Interviewer: The target is the ribonuclease P protein component from Alphaproteobacteria: MKASMKTRKDFLAAARAEKWVGPVMLVQQRDREDANPKVRVGFTASKKVGNAVARNRAKRRLRALSAELLEGSAQPGCDYVWIAKRGTVKAPYWKLRRDGTRALQHLTKACRADKLPAGSTA

The starting nanobody, numbered sequentially, is: EVQLQASGGGLVQAGGSLRLSCAASRSDSSLHIMGWYRQAPGKQRELVASISRRGSGFYPDSVKGRFAISRDNAENTVYLQMNSLKPEDTAVYYCNTGNYRGRDFWGQGTQVTVSS

Predicted complex (target, then binder):
Amino acid sequence: MKASMKTRKDFLAAARAEKWVGPVMLVQQRDREDANPKVRVGFTASKKVGNAVARNRAKRRLRALSAELLEGSAQPGCDYVWIAKRGTVKAPYWKLRRDGTRALQHLTKACRADKLPAGSTA
Amino acid sequence: EVQLQASGGGLVQAGGSLRLSCAASRSDSSLHIMGWYRQAPGKQRELVASISRRGSGFYPDSVKGRFAISRDNAENTVYLQMNSLKPEDTAVYYCNTGNYRGRDFWGQGTQVTVSS
């Protein structure tokens, strides 16, 4: 079900999409509108997070969190980008889980309510 | 709560056609992608066709060109036209409107049997 995002174009598209910003991470969610129900995930950590070791640790922690939180709850057809902040490296895991849970609750709510096109058929 | 009603299955000879339908019990702006899955005995459930809110369809190669999905948003109904049916299309077919209010919703399955 979940696959890795690969292209810069897809990451740029996600950056223009819905987002949630918290103390220890940022999460972006893009509805691809391509009818493919596959969920894709991406992880980023800029040099503001730290050196290569810190950035790799932050991404590893976000991969584990994503696997935990998107199980059974990811929106079909969406790309999720998990973006590290400095705090992603060292914060206790419960803070990562708190932020990730809040992000997904917000992004799911924003996705659902007012988006159904009227009268369309295909 | 959304209830899904799948219908249209049956017994058909190879080369024949069937049309499946799946009606949702209520309109809801959160219905994002709707689709059809199938499961043959001893196999995992697999995607057959899915359709976006705007009517774009997605098909795996095994059915592309033979199956066509459509939806009527006013009637909260999704359809699967199955043409040129083969014995390997034999399965229970399920409809799905995933992740409504954080939950997957599955219709009851309808049996499709394709005989040689």
């Amino acid at each position: 079900m979940k696959a890795s995002m690969k292209t810069r174009k897809d990451f740029l598209a996600a950056a223009r999409a819905e987002k949630w910003v918290g103390p220890v991470m940022l999460v972006q969610q893009r509805d691809r509108e391509d009818a493919n129900p596959k969920v894709r995930v991406g992880f980023t950590a800029s040099k503001k997070v730290g050196n290569a070791v810190a950035r790799n640790r932050a991404k590893r922690r976000l991969r584990a969190l994503s696997a935990e939180l998107l199980e059974g709850s990811a929106q079909p057809g969406c790309d999720y980008v998990w973006i590290a902040k400095r705090g992603t490296v060292k914060a206790p895991y419960w803070k990562l889980r708190r932020d990730g849970t809040r992000a997904l609750q917000h992004l799911t709510k924003a996705c659902r309510a007012d988006k159904l096109p009227a009268g369309s058929t295909a | 709560e959304v209830q899904l009603q799948a219908s249209g299955g049956g017994l058909v000879q190879a080369g024949g056609s069937l049309r499946l339908s799946c009606a949702a019990s209520r309109s809801d702006s959160s219905l994002h992608i709707m689709g059809w899955y199938r499961q043959a005995p001893g196999k995992q459930r697999e995607l057959v066709a899915s359709i976006s809110r705007r009517g774009s369809g997605f098909y795996p190669d095994s059915v592309k060109g033979r199956f066509a999905i459509s939806r009527d948003n006013a009637e909260n109904t999704v359809y699967l036209q199955m043409n040129s049916l083969k014995p390997e299309d034999t399965a229970v077919y399920y409809c799905n409107t995933g992740n409504y209010r954080g939950r997957d919703f599955w219709g009851q399955g309808t049996q499709v049997t394709v005989s040689s």

Designer: All structures and binding changes here are computed predictions, not measurements.

Interviewer: What does S50M/R101Q do to the binder?

Designer: Ser50 in CDR2 hydrogen-bonds to the backbone of target Ala35, and Arg101 in CDR3 grazes target Arg112. The variant ranks far lower, with no reliable pose. Methionine lacks serine's hydroxyl and may crowd the site, though either mutation could be responsible.

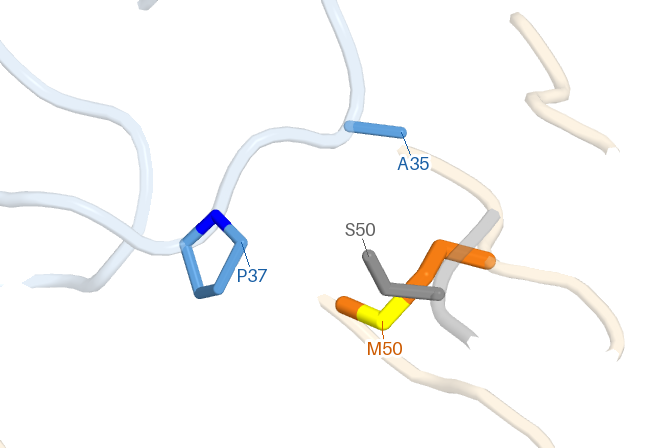
S50M beside target Ala35 and Pro37, with the old side chain gray, the new one orange and target residues blue. Each close-up shows one of several predicted models, with close polar atoms joined by dashes; a bond that most other predictions lack is treated as absent in the text.

Interviewer: And S27Y/R54N?

Designer: Ser27 in CDR1 has no stable contact, while Arg54 in CDR2 forms a salt bridge with target Glu33. The pair is predicted to be harmless. Neither new residue holds a contact, but binder Arg53 gains a hydrogen bond to target Asp114's backbone, perhaps compensating for the lost bridge.

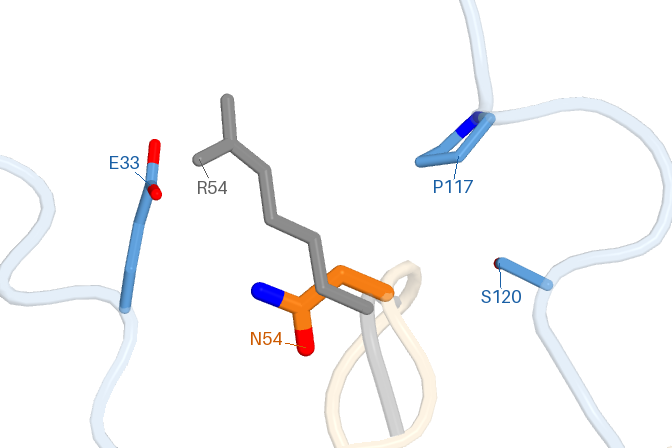
R54N with target Glu33, Pro117 and Ser120.

Interviewer: What about S52T/R54M/N99F?

Designer: Besides Arg54, this replaces Ser52, resting against target Ala35, and Asn99, brushing target Gln75 and Pro76. It ranks lower and has no dependable pose. Since losing Arg54 was tolerated before, I suspect the branched threonine or bulky phenylalanine.

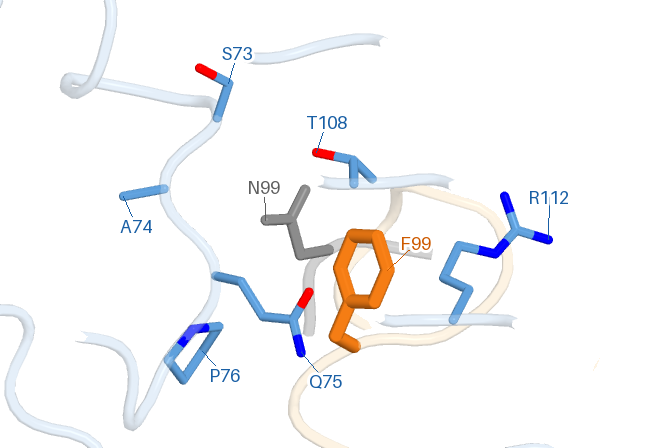
N99F with target Ser73 through Pro76, Thr108 and Arg112.

Interviewer: How does S29N/I33Y/R103D fare?

Designer: In CDR1, Ser29 skims target Arg112, Asp114 and Leu116, and Ile33 lies against target Ala35 and Pro76. Arg103 has no consistent partner. The combination is predicted to be very harmful, leaving the pose uncertain. Tyrosine may be too large there, although the charge reversal could also matter.

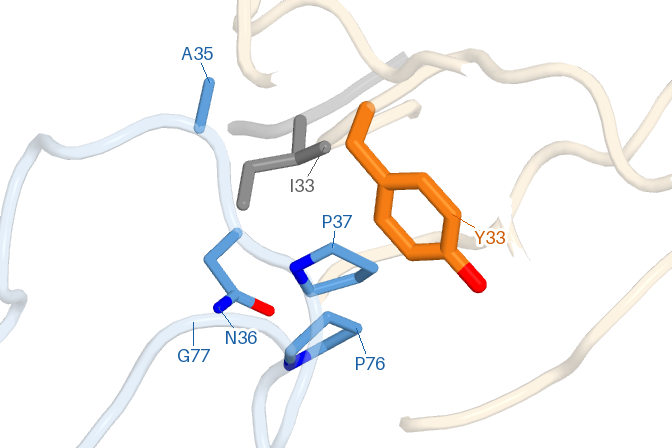
I33Y with target Ala35, Asn36, Pro37, Pro76 and Gly77.

Interviewer: And S29V/Y100D?

Designer: Ser29 and CDR3's Tyr100 both lightly touch target Arg112. The variant is predicted to destabilize the complex. Aspartate might seem suited to a nearby arginine, but no trustworthy pose emerges, so the contacts offer no explanation.

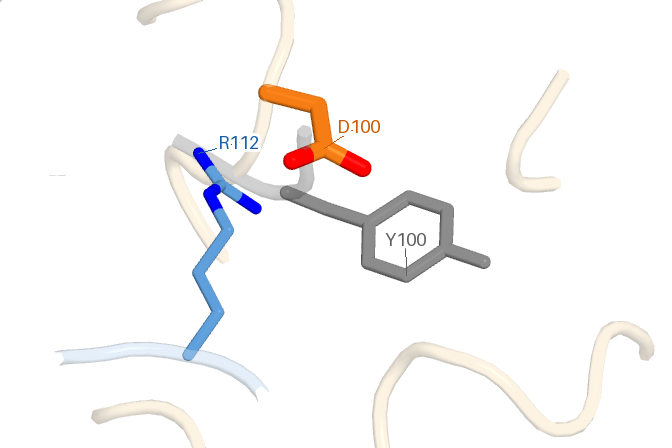
Y100D overlaid on the earlier pose, near target Arg112.

Interviewer: What happens with R53S/G102A?

Designer: Arg53 lies along target Lys115, Leu116 and Pro117, hydrogen-bonding to Lys115 and, through its own backbone, to target Ser120. Gly102 grazes target Gly72. The ranking is essentially unchanged. Ser53 retains only Leu116, Ala102 finds no lasting partner, and binder His32 loses its bond to target Pro76's backbone. Those contacts seem dispensable here.

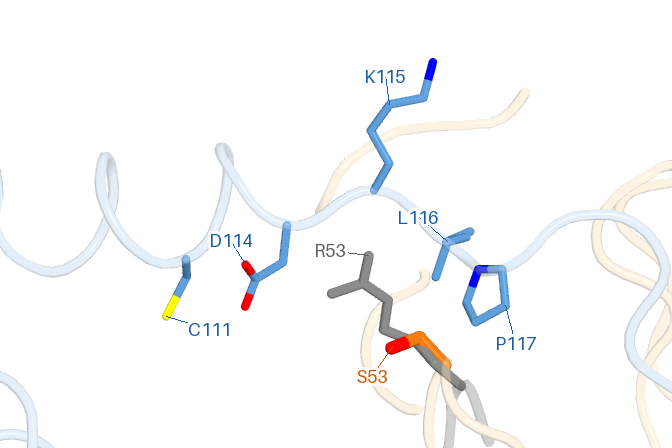
R53S with target Cys111 and Asp114 through Pro117.

Interviewer: And S52N/S56A, both in CDR2?

Designer: Ser52 rests on target Ala35, which Ser56 only brushes. This ranks higher and becomes the best design so far. The pose shifts, yet both replacements keep the same contacts, so these don't explain the gain.

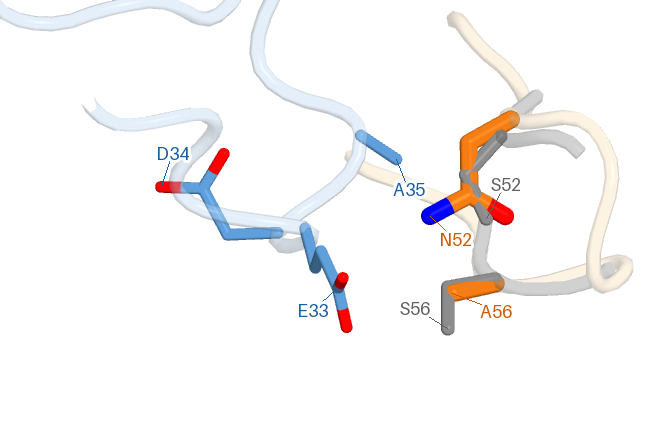
S52N/S56A with target Glu33, Asp34 and Ala35.

Interviewer: Building on that, what does I51F/Y100I do?

Designer: Ile51 grazes target Ala35, and Tyr100 now leans on target Gln75. The pair is predicted to be harmful. Phe51 loses that light contact, while Ile100 meets target Gln75, Cys111 and Arg112. Touching more residues need not mean fitting better, and phenylalanine might also disturb CDR2.

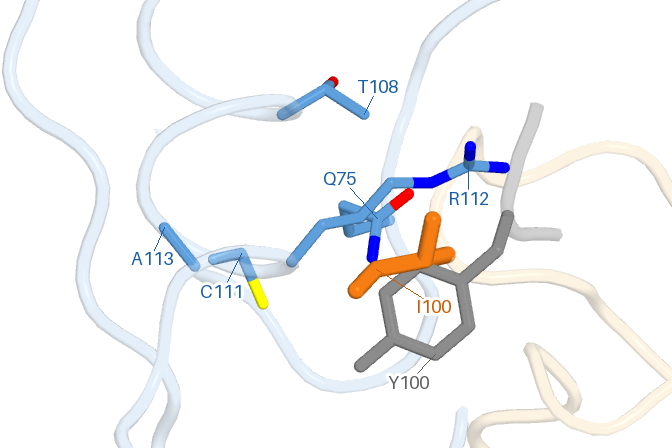
Y100I with target Gln75, Thr108, Cys111, Arg112 and Ala113.

Interviewer: What about S50I/N99L?

Designer: Ser50 bonds to target Ala35 and sits against target Pro37, while Asn99 has a backbone hydrogen bond with target Gln75. The variant ranks much lower, without a reliable pose. Both sites trade small polar groups for hydrophobic bulk, which probably interferes with those close approaches.

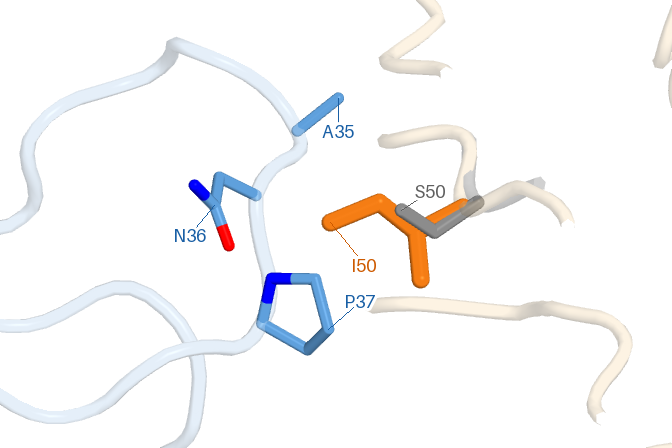
S50I overlaid on the earlier pose, with target Ala35, Asn36 and Pro37.

Interviewer: And I33L/F58Y/D104Q?

Designer: Ile33 contacts target Ala35, Pro37 and Pro76, Phe58 in CDR2 covers target Ala35 and Asn36, and Asp104 in CDR3 has no regular partner. The trio is predicted to stabilize the complex, making it the best design so far. Leu33 and Tyr58 keep those contacts, and Gln104 just reaches Pro76. A subtly better fit is plausible, but no single mutation can take the credit.

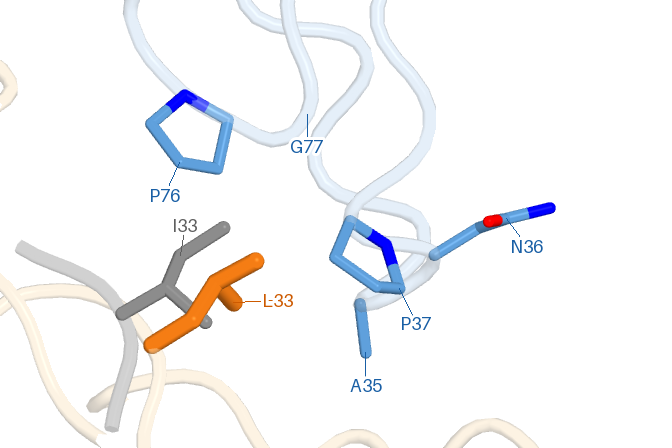
I33L with target Ala35, Asn36, Pro37, Pro76 and Gly77.

Interviewer: How does D28S/G102W compare?

Designer: Asp28 in CDR1 makes no stable contact, and Gly102 skims target Ala74, Gln75 and Pro76. This ranks lower. Ser28 remains unengaged, while Trp102 settles against target Thr108 in a shifted pose. The large ring may not fit beside the loop that glycine approached.

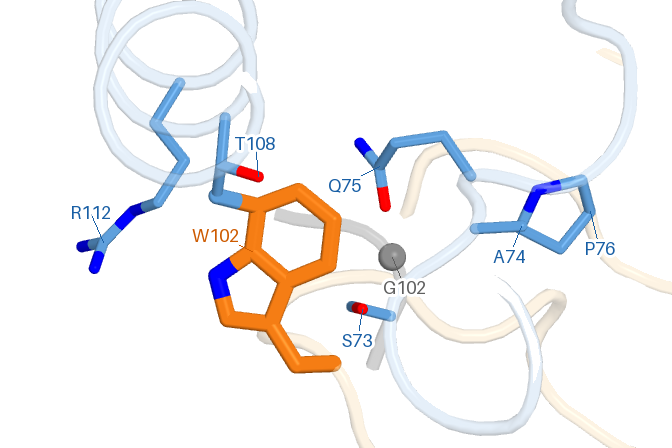
G102W with target Ser73 through Pro76, Thr108 and Arg112.

Interviewer: And S50R/G102D?

Designer: Ser50 holds the backbone of target Ala35, and Gly102 borders the target's Gln75 loop. Replacing both is predicted to destabilize the complex severely, and the pose is unresolved. Charged groups may be costly to bury in such close quarters.

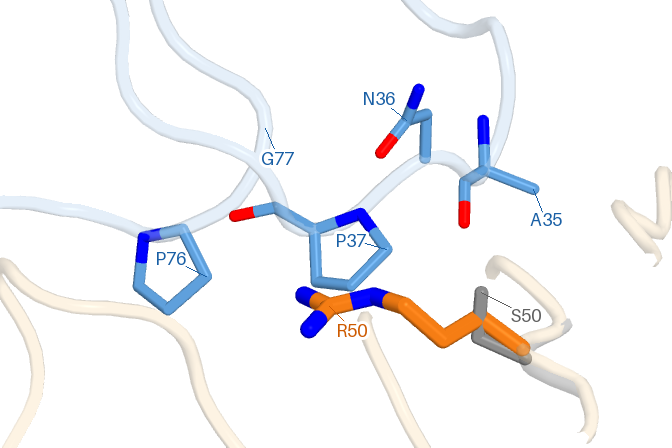
S50R overlaid on the earlier pose, with target Ala35, Asn36, Pro37, Pro76 and Gly77.

Interviewer: What about S29R/G102A?

Designer: Ser29 currently has no steady partner, and Gly102 again borders that loop. The pair is predicted to be helpful and gives the new best design so far. The pose shifts, Arg29 forms a salt bridge with target Asp114, and Ala102 makes a backbone hydrogen bond with target Gln75. Binder His32 bonds to target Asp31, and binder Tyr100 gains target Ala113 and Asp114. Charge pairing probably contributes. G102A appeared earlier without a gain, so any benefit from it may depend on context.

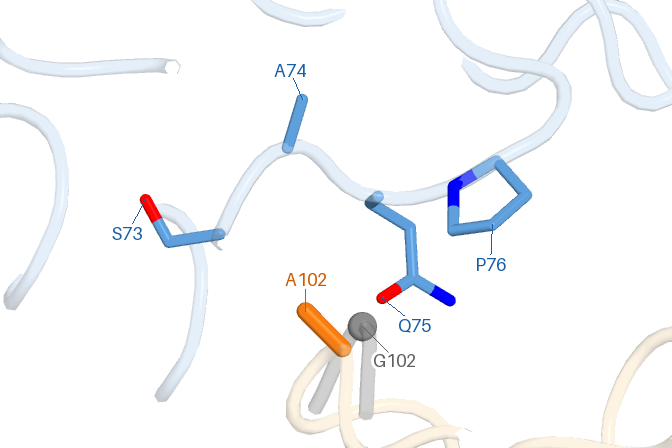
G102A with target Ser73, Ala74, Gln75 and Pro76.

Interviewer: From there, what does G57T/G98A/N99D do?

Designer: Gly57 grazes target Asp34 and Ala35, Gly98 has no lasting contact, and Asn99 bonds to target Gln75. The variant ranks lower. Thr57 and Asp99 preserve those contacts, and Ala98 meets target Pro76. However, the binder loses Arg29's bridge, His32's bond to target Asp31 and Tyr100's contact with target Cys111. Binder Tyr100 and Arg101 approach target Arg112, putting like charges together. A rearranged CDR3 may be the cause.

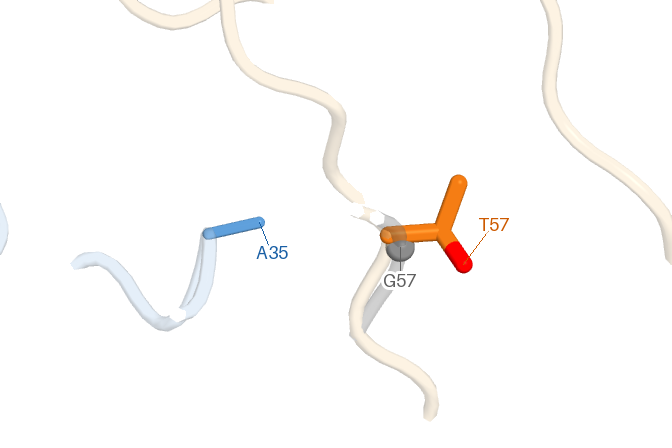
G57T beside target Ala35.

Interviewer: And R29N/R101P?

Designer: Both arginines bridge to target Asp114, and Arg101 also presses against it and target Thr108. The predicted harm is large. In a shifted pose, Asn29 merely brushes target Leu116 and Pro101 keeps only Thr108. Binder His32 and Asn99 lose contacts with target Gln75, and Tyr100 leaves target Ala113. Losing both bridges probably matters, and proline may also distort CDR3.

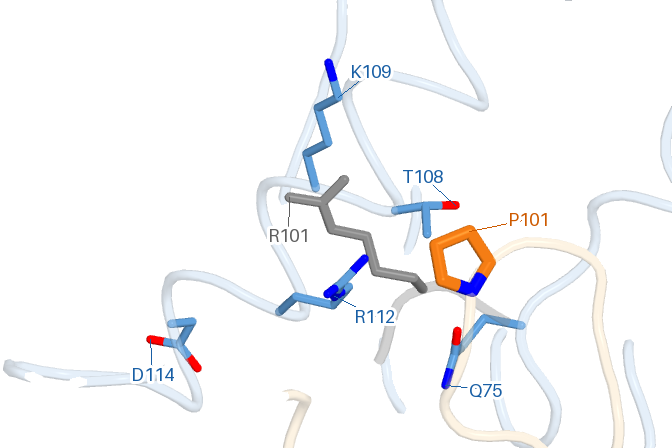
R101P with target Gln75, Thr108, Lys109, Arg112 and Asp114.

Interviewer: How about S27L/R29Y/Y58L?

Designer: Ser27 grazes target Ala118, Arg29 pairs with target Asp114, and Tyr58 covers target Ala35 and Asn36. This ranks far lower. Leu58 keeps both neighbors, but Leu27 is unengaged and Tyr29 only skims target Gln75 and Arg112. As the pose shifts, binder Tyr100 reaches target Met1, and binder His32 loses target Asp31 and Gln75. CDR1's lost polar contacts are a likely reason.

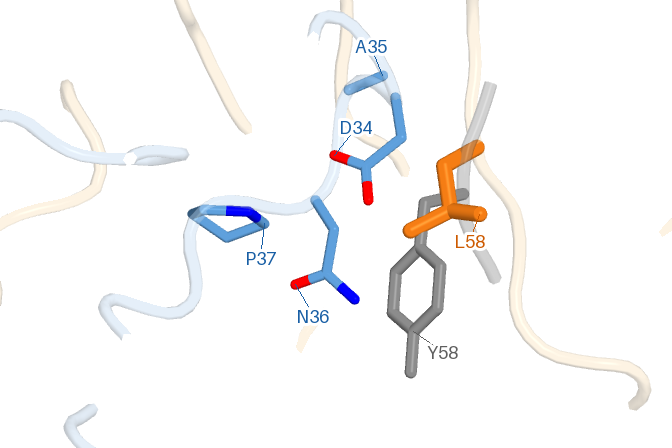
Y58L with target Asp34, Ala35, Asn36 and Pro37.

Interviewer: And G57V/R101Q?

Designer: Gly57 lightly touches target Asp34 and Ala35, while Arg101 contacts target Thr108 and bridges to target Asp114. The pair is predicted to be harmful. Val57 makes the same light contacts, and Gln101 lies against Thr108 and target Arg112. Binder Arg29 and Tyr100 also lose Asp114, and binder His32 no longer rests on target Gln75. Neutral glutamine cannot form a salt bridge, which may loosen the whole cluster.

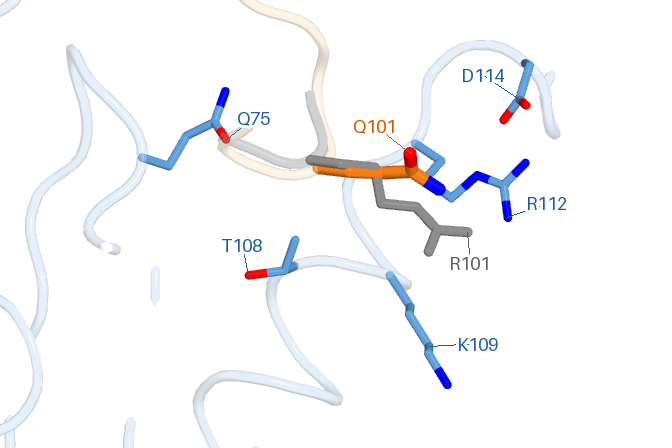
R101Q with target Gln75, Thr108, Lys109, Arg112 and Asp114.

Interviewer: What happens with S50W/Y100W?

Designer: Ser50 bonds to target Ala35, and Tyr100 lies against target Cys111, Ala113 and Asp114. The variant ranks much lower and adopts a different pose. Trp50 spreads over target Ala35 through Pro37, Pro76 and Gly77. Trp100 moves to target Ser73, Leu104 and Gln105, bonding to Ser73 backbone to backbone. The large rings apparently cannot fit the previous arrangement.

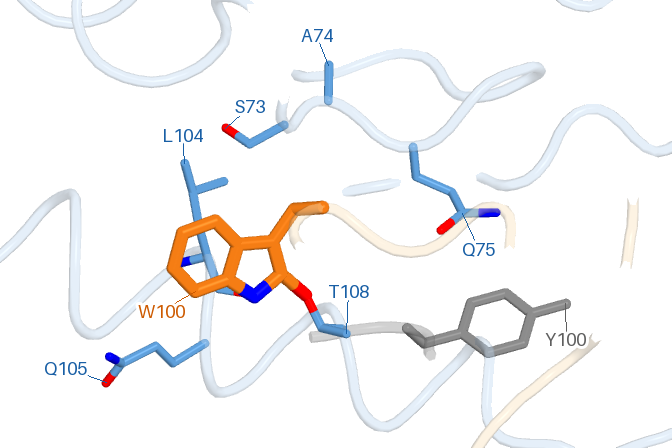
Y100W with the old binder overlaid on the new pose, near target Ser73 through Gln75, Leu104, Gln105 and Thr108.

Interviewer: And S27E/S50E?

Designer: Ser27 brushes target Ala118, and Ser50 bonds to target Ala35. The pair is predicted to destabilize the complex strongly, with no reliable pose. Glutamate is longer than serine and, when charged, cannot replace its hydroxyl as a hydrogen-bond donor, which could explain the loss.

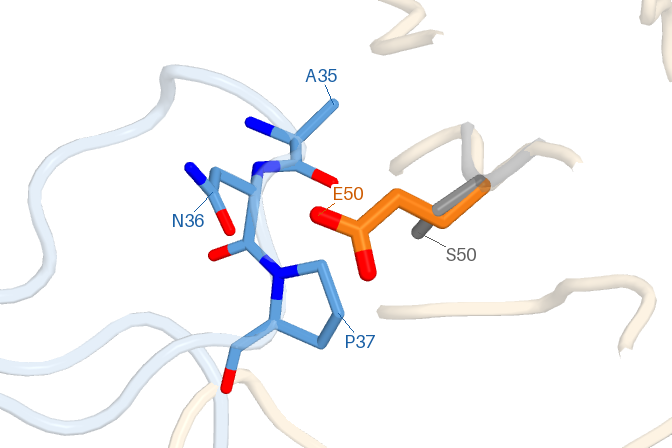
S50E overlaid on the earlier pose, with target Ala35, Asn36 and Pro37.

Interviewer: Which design comes out on top?

Designer: The one carrying S29R/I33L/S52N/S56A/F58Y/G102A/D104Q. It ranks far above the start, with a confidently predicted interface: EVQLQASGGGLVQAGGSLRLSCAASRSDRSLHLMGWYRQAPGKQRELVASINRRGAGYYPDSVKGRFAISRDNAENTVYLQMNSLKPEDTAVYYCNTGNYRARQFWGQGTQVTVSS

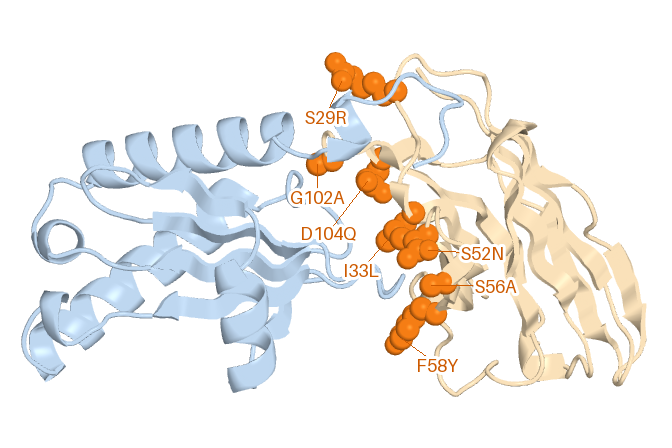
The whole final complex, with the target pale blue, the binder pale orange and side chains that differ from the start as orange spheres.

Interviewer: So what does this target want from a binder?

Designer: Around target Ala35 and Pro37, the predictions favor a small hydrogen-bonding Ser50, surrounded by Leu33, framework Leu47, Asn52 and aromatic Tyr58. Every variant with a larger residue at binder position 50 ranks far lower, whether hydrophobic or charged.

At target Asp114, they favor positive charge from binder Arg29 and Arg101, with Tyr100 alongside. At target Gln75, they favor hydrogen bonds from binder His32, Asn99 and a small Ala102. Binder Arg53 and Arg54 also make contacts, but each looked replaceable in the starting design.

The predictions argue against bulk or charge at binder positions 50 and 102, replacing Asn99 or Tyr100, and removing the arginines facing target Asp114. Since every variant combines mutations, these preferences for individual positions remain inferences.